Substitutions in a minibinder against a cyanobacterial acyl-CoA thioesterase

The target is an acyl-CoA thioesterase from an unclassified member of the Cyanobacteriota, possibly just one domain of it. Its site consists of an exposed strand, a neighboring helix and adjoining loops.

Target sequence: MKKIRKGCPAIRVVMFPKDINGAGNIFGGVILSHIDVAGAVAARKICSHRIVTVSAKEVEFKKPVHVGDILTCWAEVTAVGTTSITTKVWVEADRDGKFVPVTEAEVVYVAVDKAGKSIPVASGLRDEKWRKKLGLSDGDKSAKKSGKAKSKSKGKTRRKCKSCGA

Starting 70-residue binder: SSYKVTLKRISPDKFLIKVRALGKSGVYDREKVYPPSDVFESFPGENDFFFSEKLERAVEKLMEEIERLS

The binder's first strand paired with the target's strand around Val54 to Phe61, while a binder loop and helix covered the target's helix. Every structure here, and every gain, loss or tie, was a computational estimate rather than a measurement. Each mutant was built on the best design so far, called the reference, and compared with it. All substitutions were in the binder.

1. L7Y, R9L and E60Y. Binder Leu7 had paired with target Ala56, Arg9 with target Val54, and binder Glu60 had rested on target Phe27. The mutant came out behind in the prediction. Both backbone pairings survived and Tyr7 also reached target Thr53 and Ser55, but Leu9 lacked arginine's hydrogen bond to the Thr53 backbone. That may have outweighed the added packing.

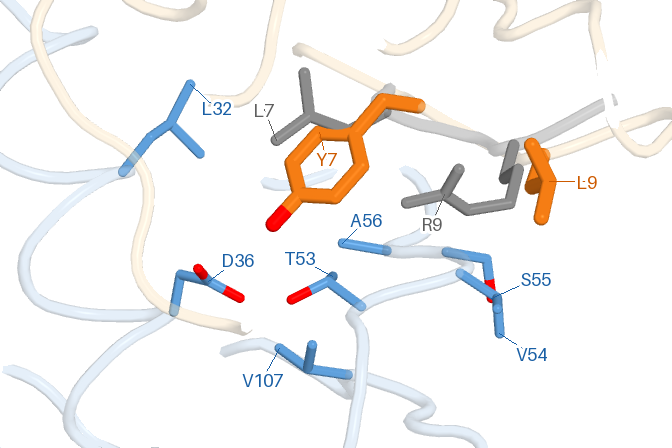
L7Y and R9L near target Thr53 to Ala56, with old side chains gray, new ones orange and target residues blue. Throughout, dashed lines are the polar contacts of just the one model drawn; the text counts only contacts that most of the models share.

2. Y3L, K8F and R9F. Binder Tyr3 had lain against target Phe61, Lys8 against Ser55, and Arg9 against Val54. The result was a large predicted loss, with no reliable binding pose. Two new aromatic rings may have disturbed the pairing strand, though no contacts were available to check this.

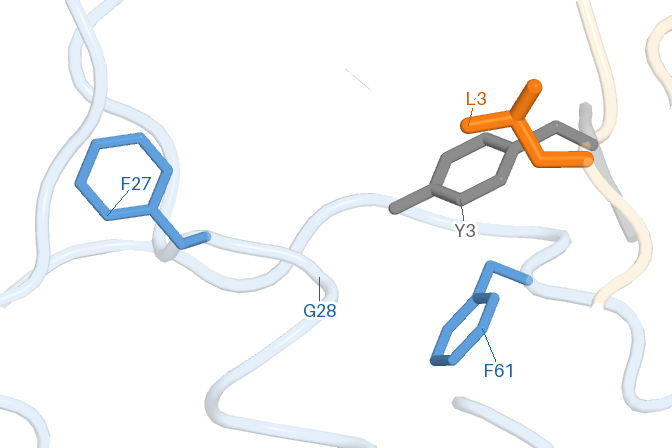
Y3L near target Phe27, Gly28 and Phe61.

3. E46L, N47G and D48A. These binder loop residues had only grazed the target around Arg50. The mutant was expected to enhance affinity and became the reference. Leu46 and Ala48 formed backbone hydrogen bonds with target Ile51, and Ala48 another with Thr53. Shedding two charges and gaining a flexible glycine probably let the loop settle against the strand.

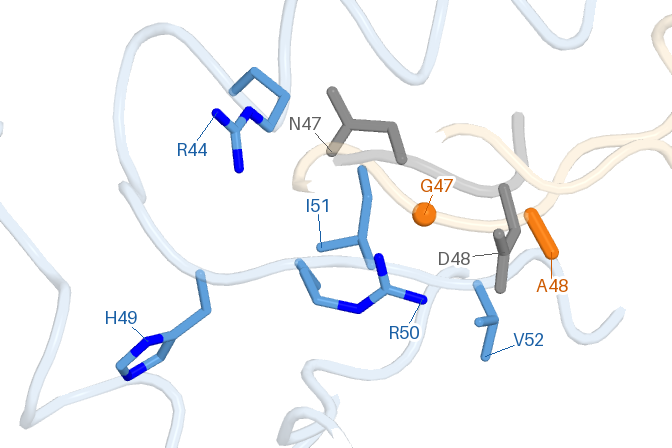
D48A and N47G near target Arg50, Ile51 and Val52.

4. Y3D, F15T and E56L. Binder Tyr3 had packed against target Phe61, Phe15 had brushed Thr53 and Val54, and Glu56 had covered Gly29 and Val30. This was a predicted loss. Leu56 touched target Gly29, Leu32 and Ser33, but Thr15 made no lasting contact and Asp3 kept only its backbone bond. The salt bridge from binder Lys4 to target Glu58 also went, so several causes were plausible.

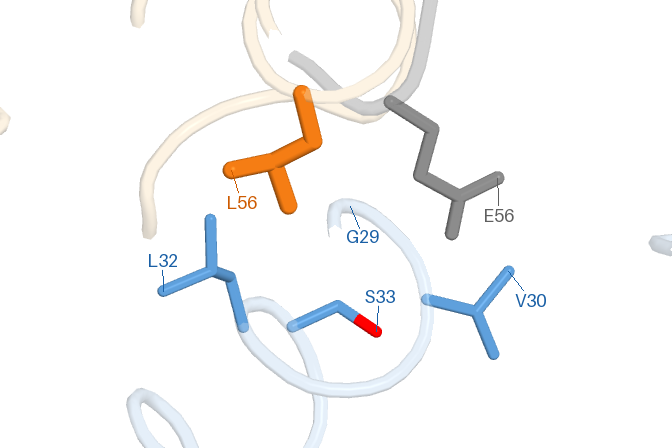
E56L near target Gly29, Val30, Leu32 and Ser33.

5. K8Q and E56V. Binder Lys8 had touched target Ser55 and the like-charged Lys57, while Glu56 had sat on Gly29 and Val30. The prediction was essentially unchanged, so the reference stayed. Both new residues kept the same neighbors, and removing the charge repulsion brought no evident benefit.

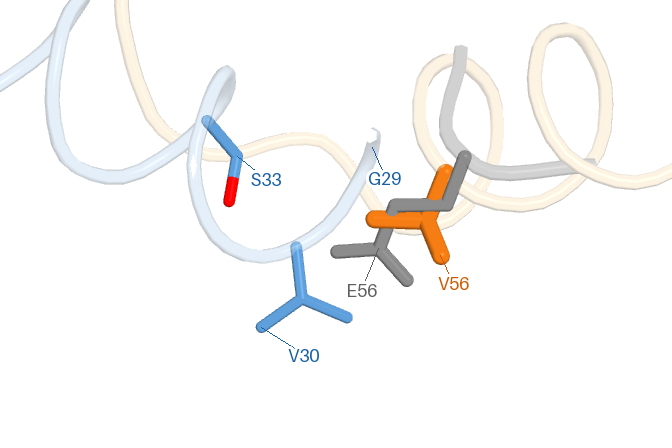
E56V near target Gly29, Val30 and Ser33.

6. F51P and E56V. Binder Phe51 had only skimmed target Ser33 and Asp36, and Glu56 still lay on Gly29 and Val30. This pair came out ahead in the prediction and was kept. Pro51 fitted against Ser33 and Asp36, and binder Gly47 gained a backbone bond to target Ile51. Since E56V had appeared in a neutral mutant, proline was the likelier contributor, perhaps by stiffening the loop.

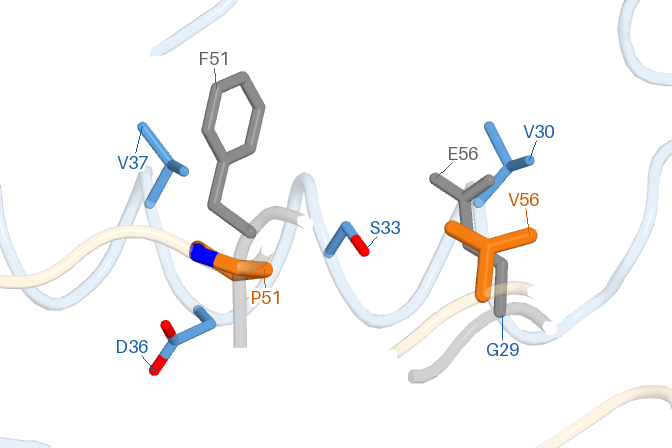
E56V and F51P near target Gly29, Val30, Ser33 and Asp36.

7. L55K and V59K. In the binder's helix, Leu55 had lightly touched target Ser33 and Val59 had packed against Gly29. The mutant was expected to reduce affinity sharply and gave no dependable pose. Two long, charged side chains probably could not be accommodated so close to the target's helix.

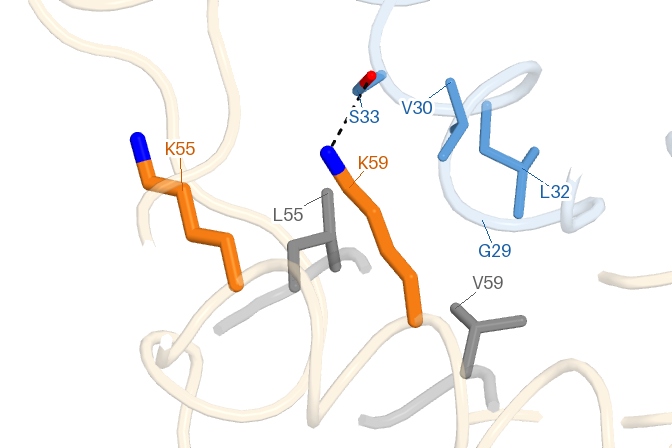
V59K and L55K near target Gly29, Leu32 and Ser33.

8. L7R and K8Q. Binder Leu7 had nestled against target Leu32 and Ala56, whereas Lys8 only grazed Val54 and Ser55. A large predicted loss followed, and the complex could not be modelled with confidence. Gln8 had been tolerated in mutant 5, so suspicion fell on arginine, which would bring a charge into a nonpolar spot.

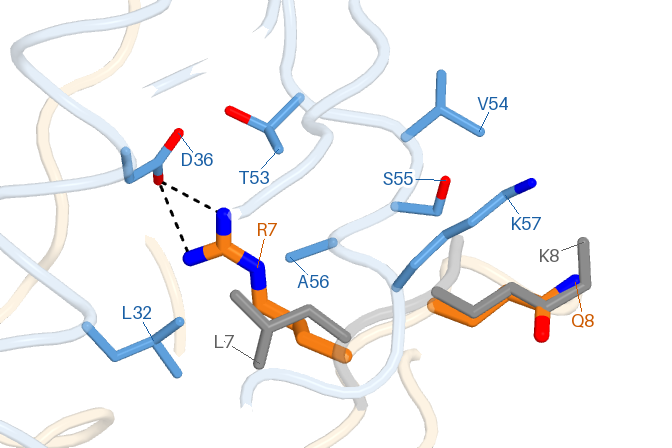
L7R and K8Q near target Leu32, Val54, Ser55 and Ala56.

9. S2W, F15T and G47E. Binder Ser2 had touched target Lys62, Phe15 had brushed Thr53 and Val54, and Gly47 had paired with Ile51. The mutant fell behind in the prediction. Glu47 made a salt bridge with target Arg50 but lost the backbone pairing, possibly a poor trade. Trp2 made only slight contact and Thr15 none that lasted.

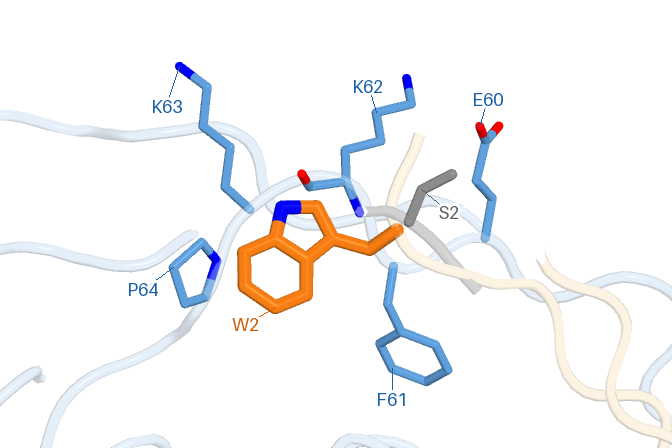
S2W near target Phe61 and Lys62.

10. K4R and K14G. Binder Lys4 had lain between target Glu58 and Glu60, forming a salt bridge only with Glu58, while Lys14 had no stable contact. The outcome was a predicted gain, and both substitutions were carried forward. Arg4 bridged both glutamates, which suited its broad, charged guanidinium group. Gly14 stayed off the interface, although an indirect effect could not be excluded.

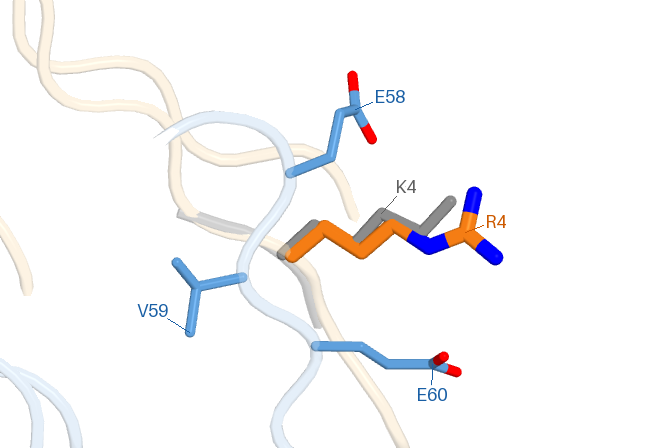
K4R near target Glu58, Val59 and Glu60.

11. Y3F and F40Y. Binder Tyr3 had packed against target Phe61 and hydrogen-bonded to the Gly28 backbone, and Phe40 had rested on Thr53. Predicted affinity held about level, leaving the reference in place. Phe3 lost the Gly28 bond while Tyr40 gained one to the Thr53 backbone. Either neither hydroxyl mattered much or their effects cancelled.

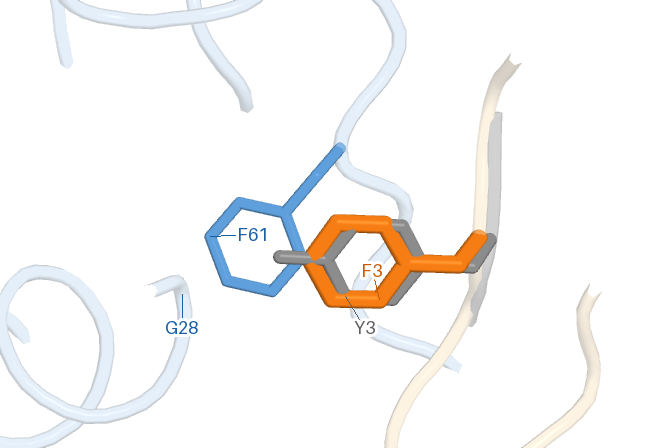
Y3F near target Gly28 and Phe61.

12. T6S, L46W and F49E. Binder Thr6 had touched target Lys57 and bonded to the Glu58 backbone, Leu46 had a backbone bond to Arg44, and Phe49 had contacted Arg50, Ile51 and Val52. The trio came out ahead in the prediction and became the reference. Trp46 spread over target Ala40, Val41 and Arg44, a patch suited to a broad ring. Glu49 hydrogen-bonded to the Thr53 backbone, and Ser6 kept the Glu58 bond. The new loop contacts probably helped, but no substitution was tested alone.

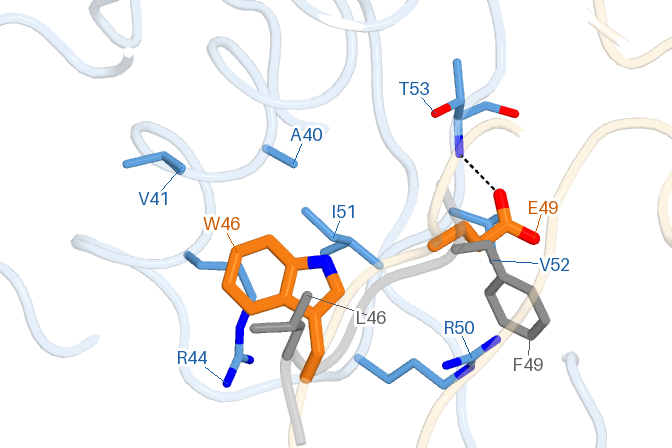
F49E and L46W near target Ala40, Val41, Arg44, Val52 and Thr53.

13. G47E and A48R. Binder Gly47 had paired with target Ile51, and Ala48 had packed against it. This mutant finished far behind in the prediction, without a trustworthy pose. Together with mutant 9, it suggested that this stretch of loop had little room for large, charged residues.

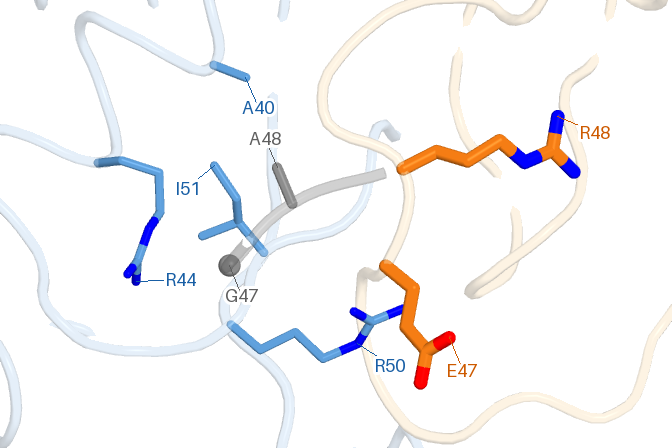
G47E and A48R laid onto the earlier design's pose, near target Arg44, Arg50 and Ile51.

14. Y3F, K24R and L55F. Binder Tyr3 had lain against target Phe61, Lys24 had no regular partner, and Leu55 had skimmed Gly29, Leu32 and Ser33. No real change was predicted, and none was adopted. Phe3 kept the backbone pairing and Arg24 stayed clear. Phe55 packed against target Leu32, perhaps offset by binder Pro51 losing contact with Val37.

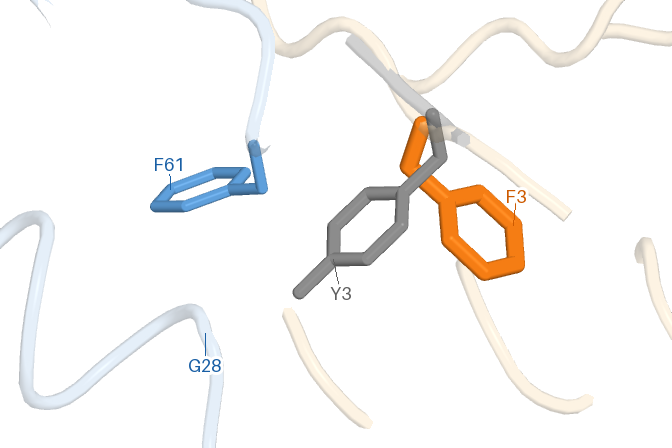
Y3F beside target Gly28 and Phe61.

15. Y3L, L7I and E60T. Binder Tyr3 had touched target Phe61, Leu7 had touched Leu32 and Ala56, and binder Glu60 had contacted Phe27 and Gly28. The prediction was a tie, so the reference stood. Leu3 and Ile7 kept their backbone pairings, and Thr60 stayed on Phe27. Ile7 lost target Leu32, but binder Val59 picked it up, possibly compensating. The tolerance of Leu3 also pointed to positions 8 and 9 as the trouble in mutant 2.

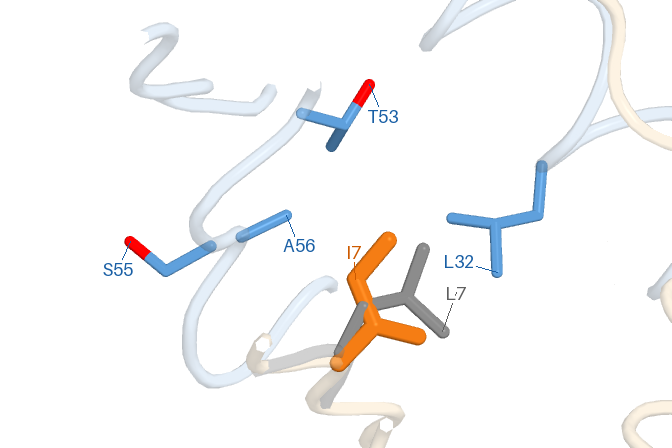
L7I near target Leu32 and Ala56.

16. K8Q, K24R and L55F. Binder Lys8 had grazed target Val54 and Ser55, Lys24 had no steady partner, and Leu55 had lightly met the target's helix. Affinity was expected to stay much the same, and the mutant was set aside. Gln8 and Arg24 changed no contacts, and Phe55 again gained target Leu32 while Pro51 lost Val37.

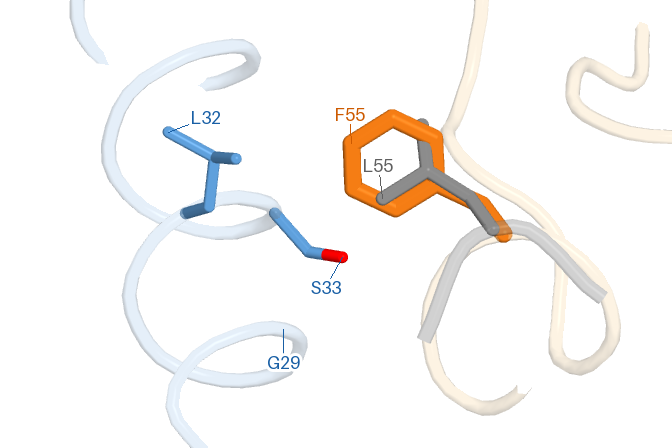
L55F near target Gly29, Leu32 and Ser33.

17. Y3F and K8Q. Binder Tyr3 had packed and paired with target Phe61, and Lys8 had brushed Val54 and Ser55. The mutant drew level in the prediction and was not kept. Phe3 preserved the backbone bond and Gln8 made only glancing contacts, suggesting that neither the hydroxyl nor the charge contributed much.

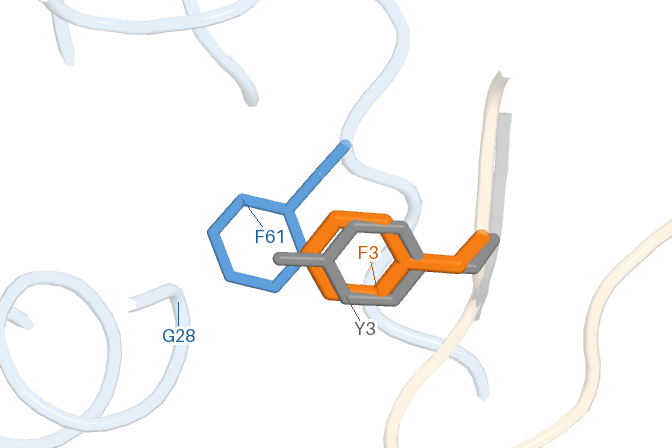
Y3F next to target Gly28 and Phe61.

The best design was mutant 12, a large predicted gain over the start with a confidently modelled interface. It carried K4R, T6S, K14G, E46W, N47G, D48A, F49E, F51P and E56V.

Final sequence: SSYRVSLKRISPDGFLIKVRALGKSGVYDREKVYPPSDVFESFPGWGAEFPSEKLVRAVEKLMEEIERLS

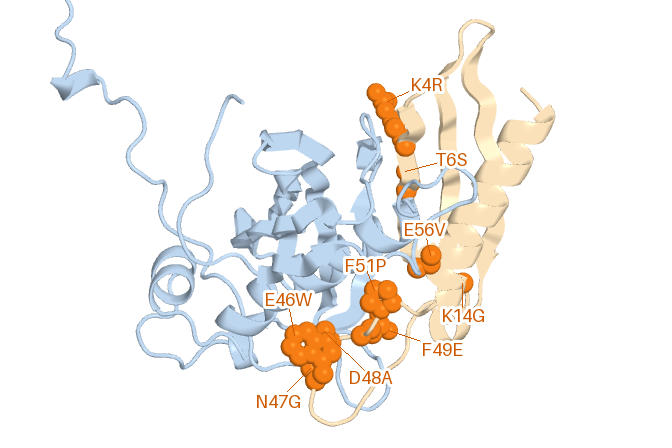
The final complex, with the target pale blue, the binder pale orange and side chains that differ from the start as orange spheres.

Overall, the predictions favored backbone pairing along the target's strand, from binder positions 3, 5, 7 and 9, with position 47 adding a bond to target Ile51. The preferred side chains were arginine at 4 for target Glu58 and Glu60, nonpolar residues at 5 and 7 near target Leu32 (leucine or isoleucine at 7), and arginine at 9 for the Thr53 backbone. Position 3 accepted tyrosine, phenylalanine or leucine.

In the binder's loop, they favored tryptophan at 46, small residues at 47 and 48, glutamate at 49 and proline at 51, with valines at 56 and 59 against target Gly29. Most evidence came from combined substitutions. With that caveat, the things to avoid were charges at 7, 55 and 59, large charged residues at 47 and 48, and hydrophobic replacements for Arg9.